Engineer: A tyrosine on a helix, flanked by hydrophobic side chains, marks this site on a bacterial type II toxin-antitoxin system toxin of the RelE/ParE family. The binder is an antibody Fv, numbered sequentially along each chain.

The target is: MRYSFHPEARLEFTEATMYYVEKSPSLGAAFYSEMEDAIKKIVENPELYRIIDEDVRRCLTKRFPYAVLYTIEDNYILLLAIMHCSRKPSYWKHRITPRSSSRTTHTPSSPR

The starting design is: VH: QVQLVQSGAEVKKPGASVKVSCKASGYNFTMHFIHWVRQAPGQGLEWMGWILPIFGRTNYTQMFQGRVTMTRDTSISTAYMEVSRLRSDDTAVYYCARTDFLSPTHPRLEVWGKGTTVTVSS VL: QSALTQPPSASGSPGQSVTISCTGTSSFTGRYYYVSWYQQHPGKAPKLMIYEDFILPSGVPDRFSGSKSGNTASLTVSGLQAEDEADYYCSSSDSSYGTVFGGGTKLTVL

Folding the sequences together gives this model.
Amino acid sequence: MRYSFHPEARLEFTEATMYYVEKSPSLGAAFYSEMEDAIKKIVENPELYRIIDEDVRRCLTKRFPYAVLYTIEDNYILLLAIMHCSRKPSYWKHRITPRSSSRTTHTPSSPR
Amino acid sequence: QVQLVQSGAEVKKPGASVKVSCKASGYNFTMHFIHWVRQAPGQGLEWMGWILPIFGRTNYTQMFQGRVTMTRDTSISTAYMEVSRLRSDDTAVYYCARTDFLSPTHPRLEVWGKGTTVTVSS
Amino acid sequence: QSALTQPPSASGSPGQSVTISCTGTSSFTGRYYYVSWYQQHPGKAPKLMIYEDFILPSGVPDRFSGSKSGNTASLTVSGLQAEDEADYYCSSSDSSYGTVFGGGTKLTVL
Repeated sequence: MRYSFHPEARLEFTEATMYYVEKSPSLGAAFYSEMEDAIKKIVENPELYRIIDEDVRRCLTKRFPYAVLYTIEDNYILLLAIMHCSRKPSYWKHRITPRSSSRTTHTPSSPR
Repeated sequence: QVQLVQSGAEVKKPGASVKVSCKASGYNFTMHFIHWVRQAPGQGLEWMGWILPIFGRTNYTQMFQGRVTMTRDTSISTAYMEVSRLRSDDTAVYYCARTDFLSPTHPRLEVWGKGTTVTVSS
Repeated sequence: QSALTQPPSASGSPGQSVTISCTGTSSFTGRYYYVSWYQQHPGKAPKLMIYEDFILPSGVPDRFSGSKSGNTASLTVSGLQAEDEADYYCSSSDSSYGTVFGGGTKLTVL
């Protein structure tokens, strides 16, 4: 299944990566690799992780205090947040669209 | 303006090495993959590999394992590709192209250099 | 020889539509891998025309469209113009994050 980043999740991934690179290049590389692995697990088996709130699911990283929050859309996975585990549990809720039956609008909705 | 400016044409003898440069401008060099793609005369596009400049991490096509080295210098926003033990069938145009650092699984080569012609002849 | 198979040529008259196919294994054109399309005029670098199976970059005319069904991706060029005469390449990633190109299709505008 293909995937896309929510714009704010894209920024979070970038910022978290740079945070660890500033500590050391090897920590930055390790963080990036764990994000790749988490996204791969989500894409390969999107329903593996339980719904934590509404239609949002959560995949935790192993070595880093981060989680990947995502939703399963009709034809793709939306990566909703790259969440540091110390953030407020609901800080991302503005990123989800209301009413799951109308999640993707018509024209000009998501292109598939 | 986002640009990739490549080094000039090269003529080499069999057995030599060639190092092609690709200088980036107009964007954050470290935050995008640089791919190298070659095209022999009258032939199709052939992917050689990529480098992710922020970490120096590389991935080469199996055909070029042991003969290709991709490096970068982040201080001058420049990627390099070197092919060793050149043969006449390495005669090609060598392109650099970039894509977003978020995933190598998104084959979106959105910006290309003009290419560097490498001719290998006796 | 490429893991992505394209017809070697295609043709159409001005104003008509042409579809170019790109067929591979499920690991290249399947559920988890995006297909992109490139246009190359003689002596020039390739230009990205379609990415993520069907998305048009800014500045690409909407008479170009992409689709994917099973292991086959398609590029459709409608309202053919003389400037559309070029070589067209599909591309995808493999499971090891390597990239592959199709063999290319020479599009002739008659």

Analyst: Every structure and binding outcome here is a computed prediction, not a measurement. Each candidate is compared with the parent, the best design so far.

Engineer: Start with VH T105S/VL Y32D. VH Thr105 grazes target Tyr3, while VL Tyr32 rests against target Met1, Val43 and Glu44. Would you keep this candidate or drop it?

Analyst: Keep it; predicted binding improves greatly, making it the parent. VH Ser105 settles against target Tyr3, VL Asp32 only brushes target Met1 and Arg2, and VH Phe101 moves toward target Phe5 and Arg10. Smaller side chains may let the loops reseat, though neither mutation is isolated.

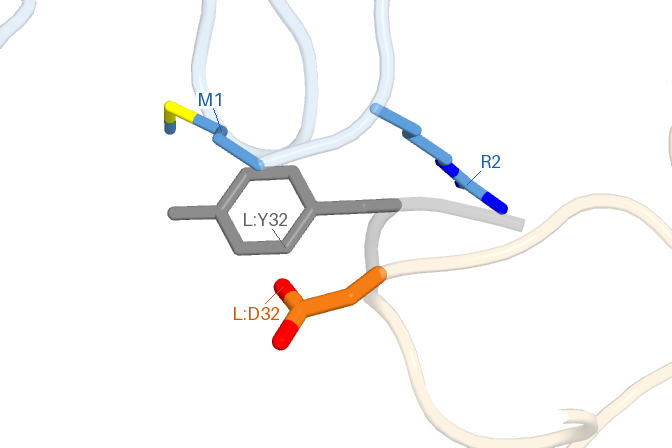
VL Y32D near target Met1 and Arg2, with the old binder overlaid on the new pose, old side chain gray, new orange and target blue. In every panel, a dashed line is a polar contact in that particular model; some don't hold up in repeat predictions, and the text doesn't count them.

Engineer: In VH N28R/VL D32R/VL L56E, the asparagine grazes target Met18, the aspartate brushes target Met1 and Arg2, and the leucine has no steady partner. Is this a worse binder than the parent?

Analyst: Yes, it is predicted to bind far worse. VH Arg28 only skims the target, the other two make no lasting contact, and hydrogen bonds to target Arg2 and Ser4 disappear. Target Arg2 may repel VL Arg32.

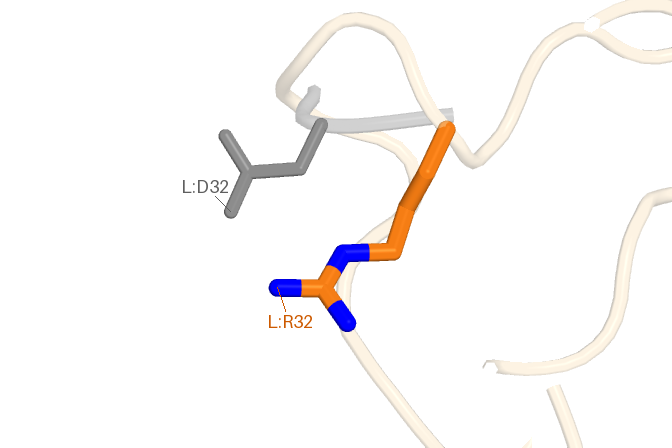
VL D32R, old binder overlaid on the new pose, with no target residue near enough to draw.

Engineer: VH Ser103 hydrogen-bonds to target Tyr3, and VH Arg108 lies near target Arg10. Does VH S103P/R108E hold on more tightly?

Analyst: Seemingly yes, by prediction, and it becomes the parent. VH Pro103 bonds to target Tyr3 through its backbone and nestles among target Phe5, Phe13, Tyr32, Glu36 and Ile39. VH Glu108 forms a salt bridge with target Arg112. Filling a largely hydrophobic pocket and removing a repulsion could both help.

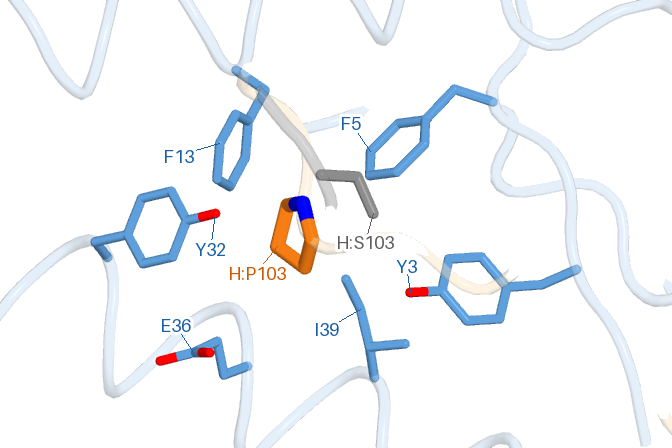
VH S103P with target Tyr3, Phe5, Phe13, Tyr32, Glu36 and Ile39.

Engineer: VH F55V/P103V changes that proline and a ring covering target Val21, Gly28, Ala29 and Tyr32. Stronger binder, weaker binder or no change?

Analyst: Much weaker, as modelled. VH Val55 retains only target Ala29, and VH Val103 reaches only target Tyr3 and Phe5. Valine probably fills neither space well.

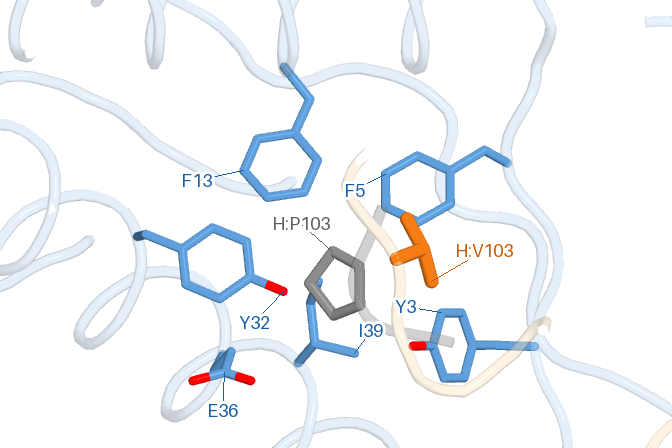
VH P103V with target Tyr3, Phe5, Phe13, Tyr32, Glu36 and Ile39.

Engineer: VH Phe101 touches target Phe13, Thr17 and Tyr32, and VL Asp53 pairs with target Arg2. Keep or drop VH F101L/VL D53S?

Analyst: Drop it; predicted binding suffers. The leucine preserves the ring's partners, but the serine gives up the salt bridge, and contacts with target His106 fade. The lost charge pair is a plausible cause.

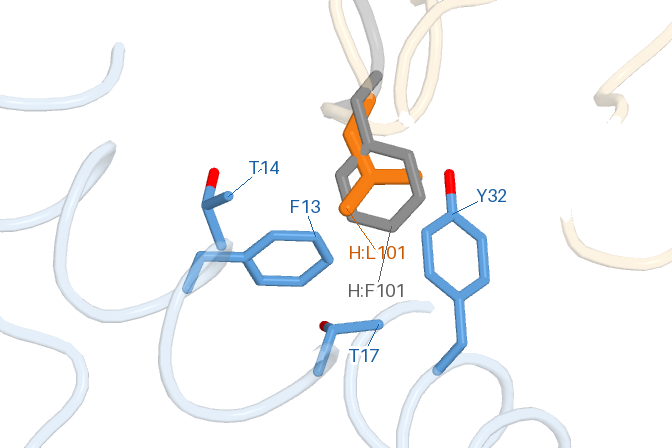
VH F101L with target Phe13, Thr14, Thr17 and Tyr32.

Engineer: VH Ile54 leans on target Val21, VH Pro104 grazes target Tyr3, and VL Ile55 has no stable contact. Is binding worse after VH I54V/VH P104G/VL I55K?

Analyst: No, it is computed to be about the same, so the parent stays. The valine still meets target Val21. The glycine gains a backbone hydrogen bond to target Tyr3 while VH Ser105 loses its own, perhaps an even trade.

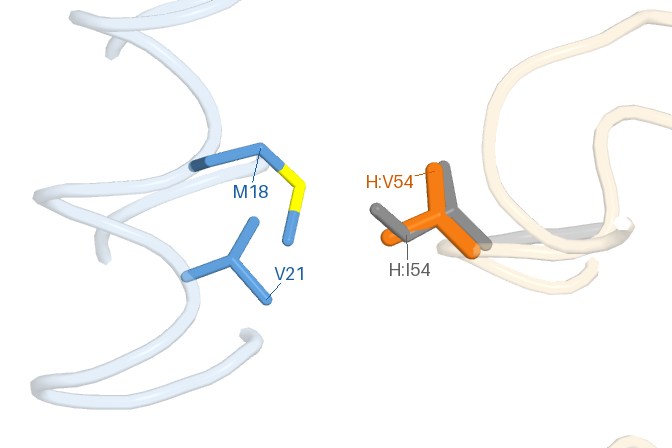
VH I54V with target Met18 and Val21.

Engineer: VH P103E/E110G replaces the pocket proline and a glutamate paired with target Arg112. Does it grip more tightly?

Analyst: Seemingly not; its modelled grip loosens. The pose shifts, VH Glu103 pairs with target Arg10 in place of VH Asp100, and VH Gly110 has no steady contact. A carboxylate likely suits the pocket poorly, though losing the bridge to target Arg112 may also matter.

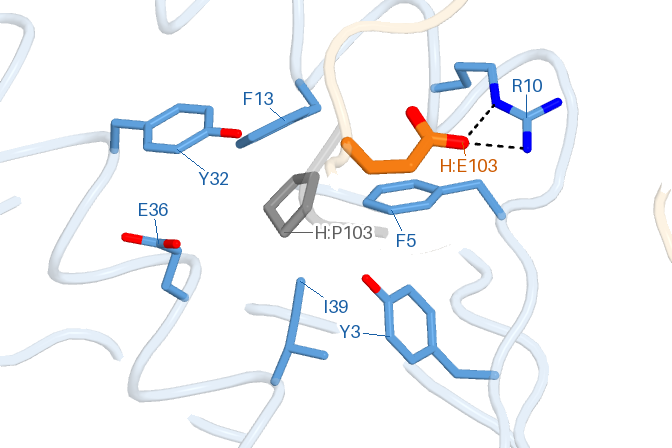
VH P103E with target Phe5, Arg10, Phe13 and Tyr32.

Engineer: VH F101E/VL D32S removes the ring on target Phe13, Thr17 and Tyr32, and an aspartate now bonded backbone to backbone with target Arg2. Which bin: stronger, weaker or unchanged?

Analyst: Far weaker, by prediction. VH Glu101 turns to target Arg10, VH Asp100 loses its salt bridge, and VL Ser32 disengages. Charge seems a poor substitute for hydrophobic packing here.

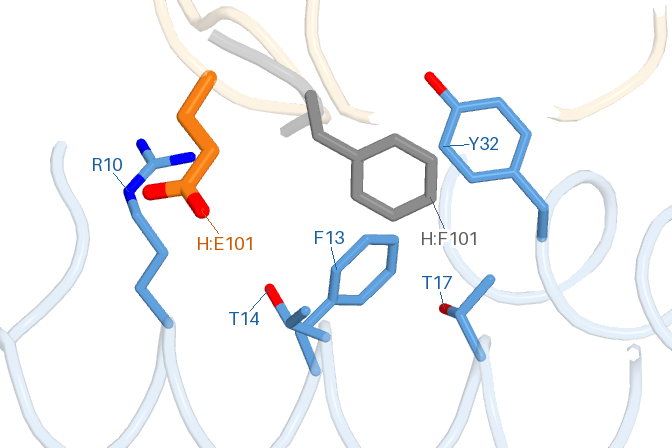
VH F101E with target Arg10, Phe13, Thr17 and Tyr32.

Engineer: VH I54Y/F101L changes that same ring and the isoleucine on target Val21. Would you keep it?

Analyst: Drop it; predicted binding suffers badly, and the pose is too uncertain to read contacts. VH Leu101 keeps its partners in the earlier candidate, so I suspect the bulky tyrosine.

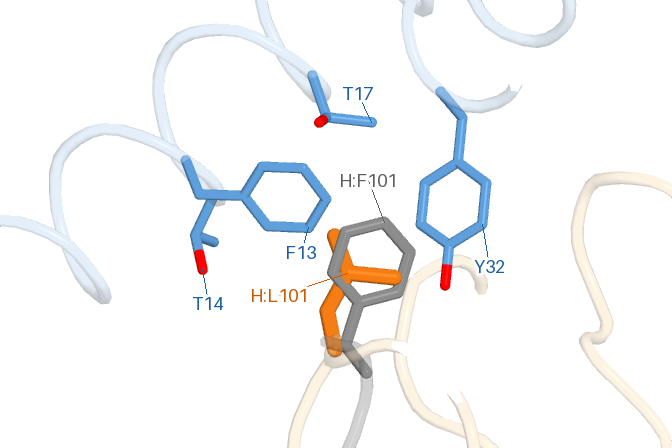
VH F101L with target Phe13, Thr14, Thr17 and Tyr32.

Engineer: VH Leu102 sits against target Phe5, Arg10 and Phe13, and VL Asp32 bonds to target Arg2. Is VH L102F/VL D32N worse than the parent?

Analyst: No, expected binding is similar, and the parent stays. The phenylalanine keeps the same partners, and the asparagine bonds to the backbone of target Met1. Both positions appear to tolerate related chemistry.

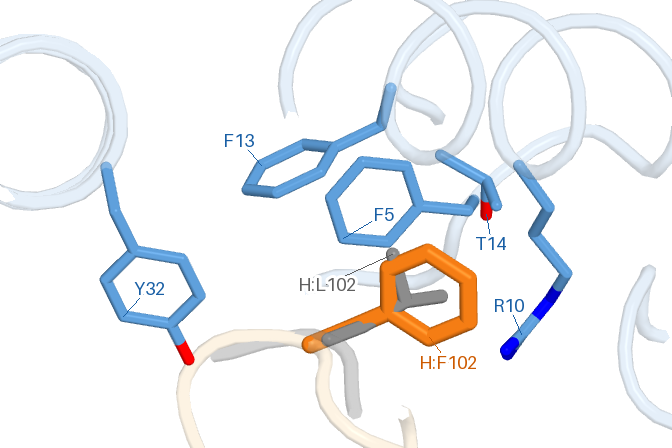
VH L102F with target Phe5, Arg10 and Phe13.

Engineer: VH Glu110 pairs with target Arg112, while VL Glu52 hydrogen-bonds to target His106 and Ser109 and touches target Pro108. Does VH E110S/VL E52D hold tighter?

Analyst: Seemingly not; the predicted hold slackens. Neither replacement keeps a steady contact. Serine lacks the charge, and aspartate is probably too short to reach the target's tail.

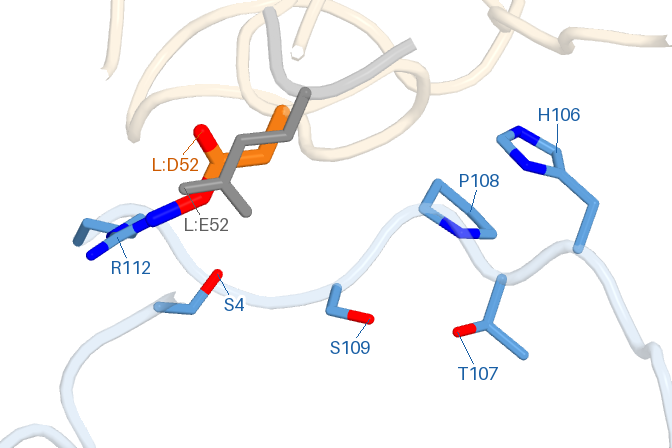
VL E52D with target His106, Pro108, Ser109 and Arg112.

Engineer: VH Phe55 covers target Val21, Gly28, Ala29 and Tyr32, and VL Ser58 skims target Arg112. How would you sort VH F55Y/VL S58T: stronger, weaker or unchanged?

Analyst: Much weaker in the prediction, with no reliable pose to explain why. Possibly the added hydroxyl finds no room against the helix.

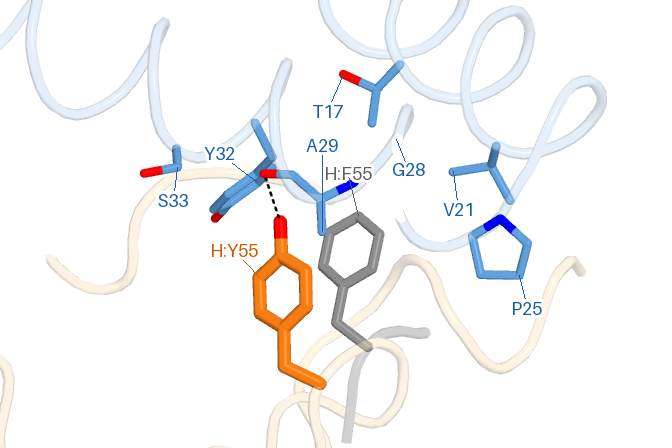
VH F55Y with target Val21, Gly28, Ala29 and Tyr32.

Engineer: VH D100E/P103E alters the aspartate paired with target Arg10 and the pocket proline. Keep or drop?

Analyst: Drop it; computed binding falls sharply. The pose shifts, VH Glu103 again takes target Arg10, VH Glu100 finds no steady partner, and VH Phe101 leaves target Phe13 and Thr17. Both candidates carrying VH Glu103 suggest it pulls the loop out of place.

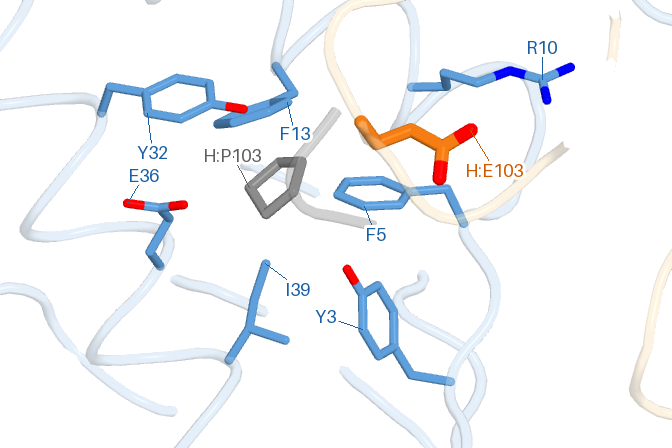
VH P103E with target Phe5, Arg10, Phe13 and Tyr32.

Engineer: VH F55I/VL Y34L changes the ring over target Gly28 and Ala29, and a tyrosine that touches target Arg2 and His106 and bonds to target Ser4. Does it bind worse?

Analyst: Yes, far worse, as modelled. VH Ile55 keeps target Ala29 and Tyr32 but loses target Val21 and Gly28, and VL Leu34 merely brushes target His106. Flat rings probably cover these surfaces better than branched chains.

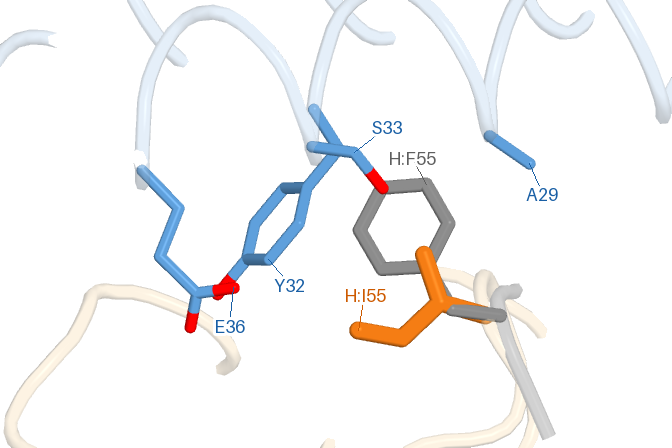
VH F55I with target Ala29, Tyr32, Ser33 and Glu36, old binder overlaid on the new pose.

Engineer: VH Thr30 has no steady contact, VH Met31 rests on target Met18, and VH Pro104 grazes target Tyr3. Does VH T30L/M31R/P104G hold on more tightly?

Analyst: Seemingly yes; predicted binding improves, and it becomes the parent. VH Leu30 brushes target Met18, which VH Ile54 now touches too. VH Arg31 lies against target Thr14, and VH Gly104 bonds through its backbone to target Tyr3. That glycine also appears in a neutral candidate, so the gain may come from the helix contacts, but nothing isolates it.

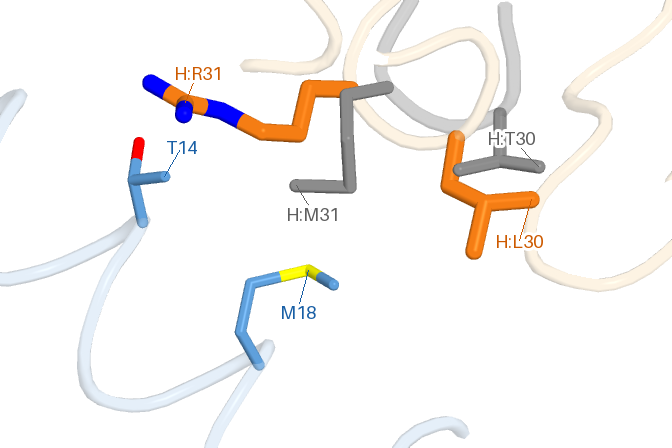
VH T30L/M31R with target Thr14 and Met18.

Engineer: VH Phe33 grazes target Tyr32, VH Leu102 meets target Phe5, Arg10 and Phe13, and VL Thr29 has no stable partner. Is VH F33R/VH L102P/VL T29I stronger, weaker or unchanged?

Analyst: Weaker, by prediction. The arginine and isoleucine make no lasting contact. VH Pro102 touches target Phe5 and Phe13, but VH Pro103 loses both, suggesting that adjacent prolines distort the loop.

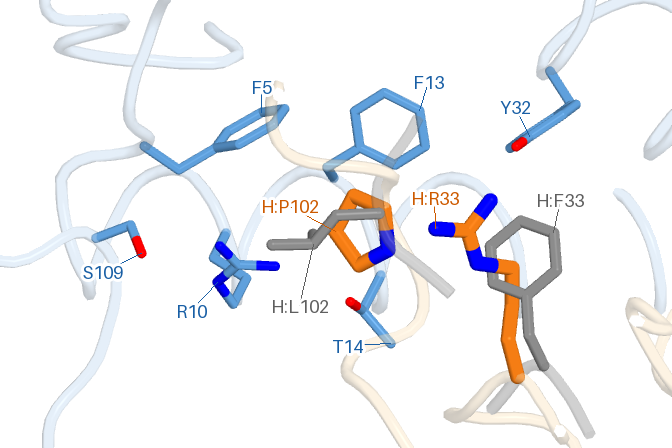
VH F33R/L102P with target Phe5, Arg10, Phe13 and Tyr32.

Engineer: Which design is best overall?

Analyst: The one carrying VH T30L/M31R/S103P/P104G/T105S/R108E and VL Y32D. It is predicted to bind far better than the start, with a confidently modelled interface.

Its sequence is: VH: QVQLVQSGAEVKKPGASVKVSCKASGYNFLRHFIHWVRQAPGQGLEWMGWILPIFGRTNYTQMFQGRVTMTRDTSISTAYMEVSRLRSDDTAVYYCARTDFLPGSHPELEVWGKGTTVTVSS VL: QSALTQPPSASGSPGQSVTISCTGTSSFTGRDYYVSWYQQHPGKAPKLMIYEDFILPSGVPDRFSGSKSGNTASLTVSGLQAEDEADYYCSSSDSSYGTVFGGGTKLTVL

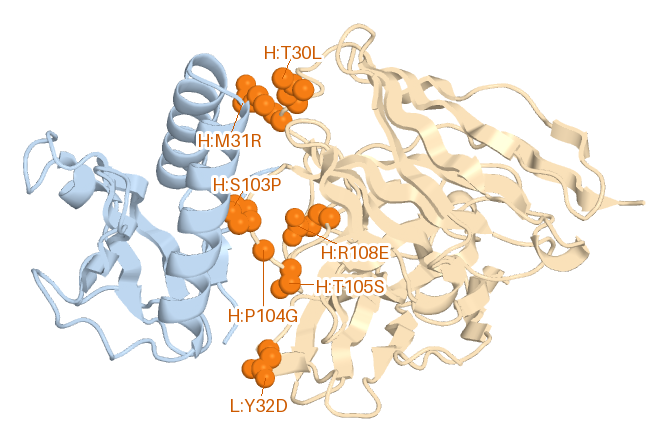
The final complex, target pale blue and binder pale orange, with side chains that differ from the start as orange spheres.

Engineer: What does this target want from a binder?

Analyst: The predictions favor a hydrophobic CDR-H3 tip against target Phe5, Phe13 and Tyr32: phenylalanine at VH 101, leucine or phenylalanine at VH 102, and proline at VH 103. Along the helices, they favor VH Phe55 beside a modest aliphatic residue at VH 54.

Around that core, they retain salt bridges from VH Asp100, VH Arg57 and VL Asp53 to target Arg10, Glu36 and Arg2 respectively. VL Tyr34 bonds to target Ser4, and VL Glu52 has the length to reach the tail.

Because the mutations come in groups, the cautions are inferences: avoid carboxylates at VH 101 and 103, proline at VH 102, replacements for VH Phe55, and arginines facing target Arg2 or Arg10.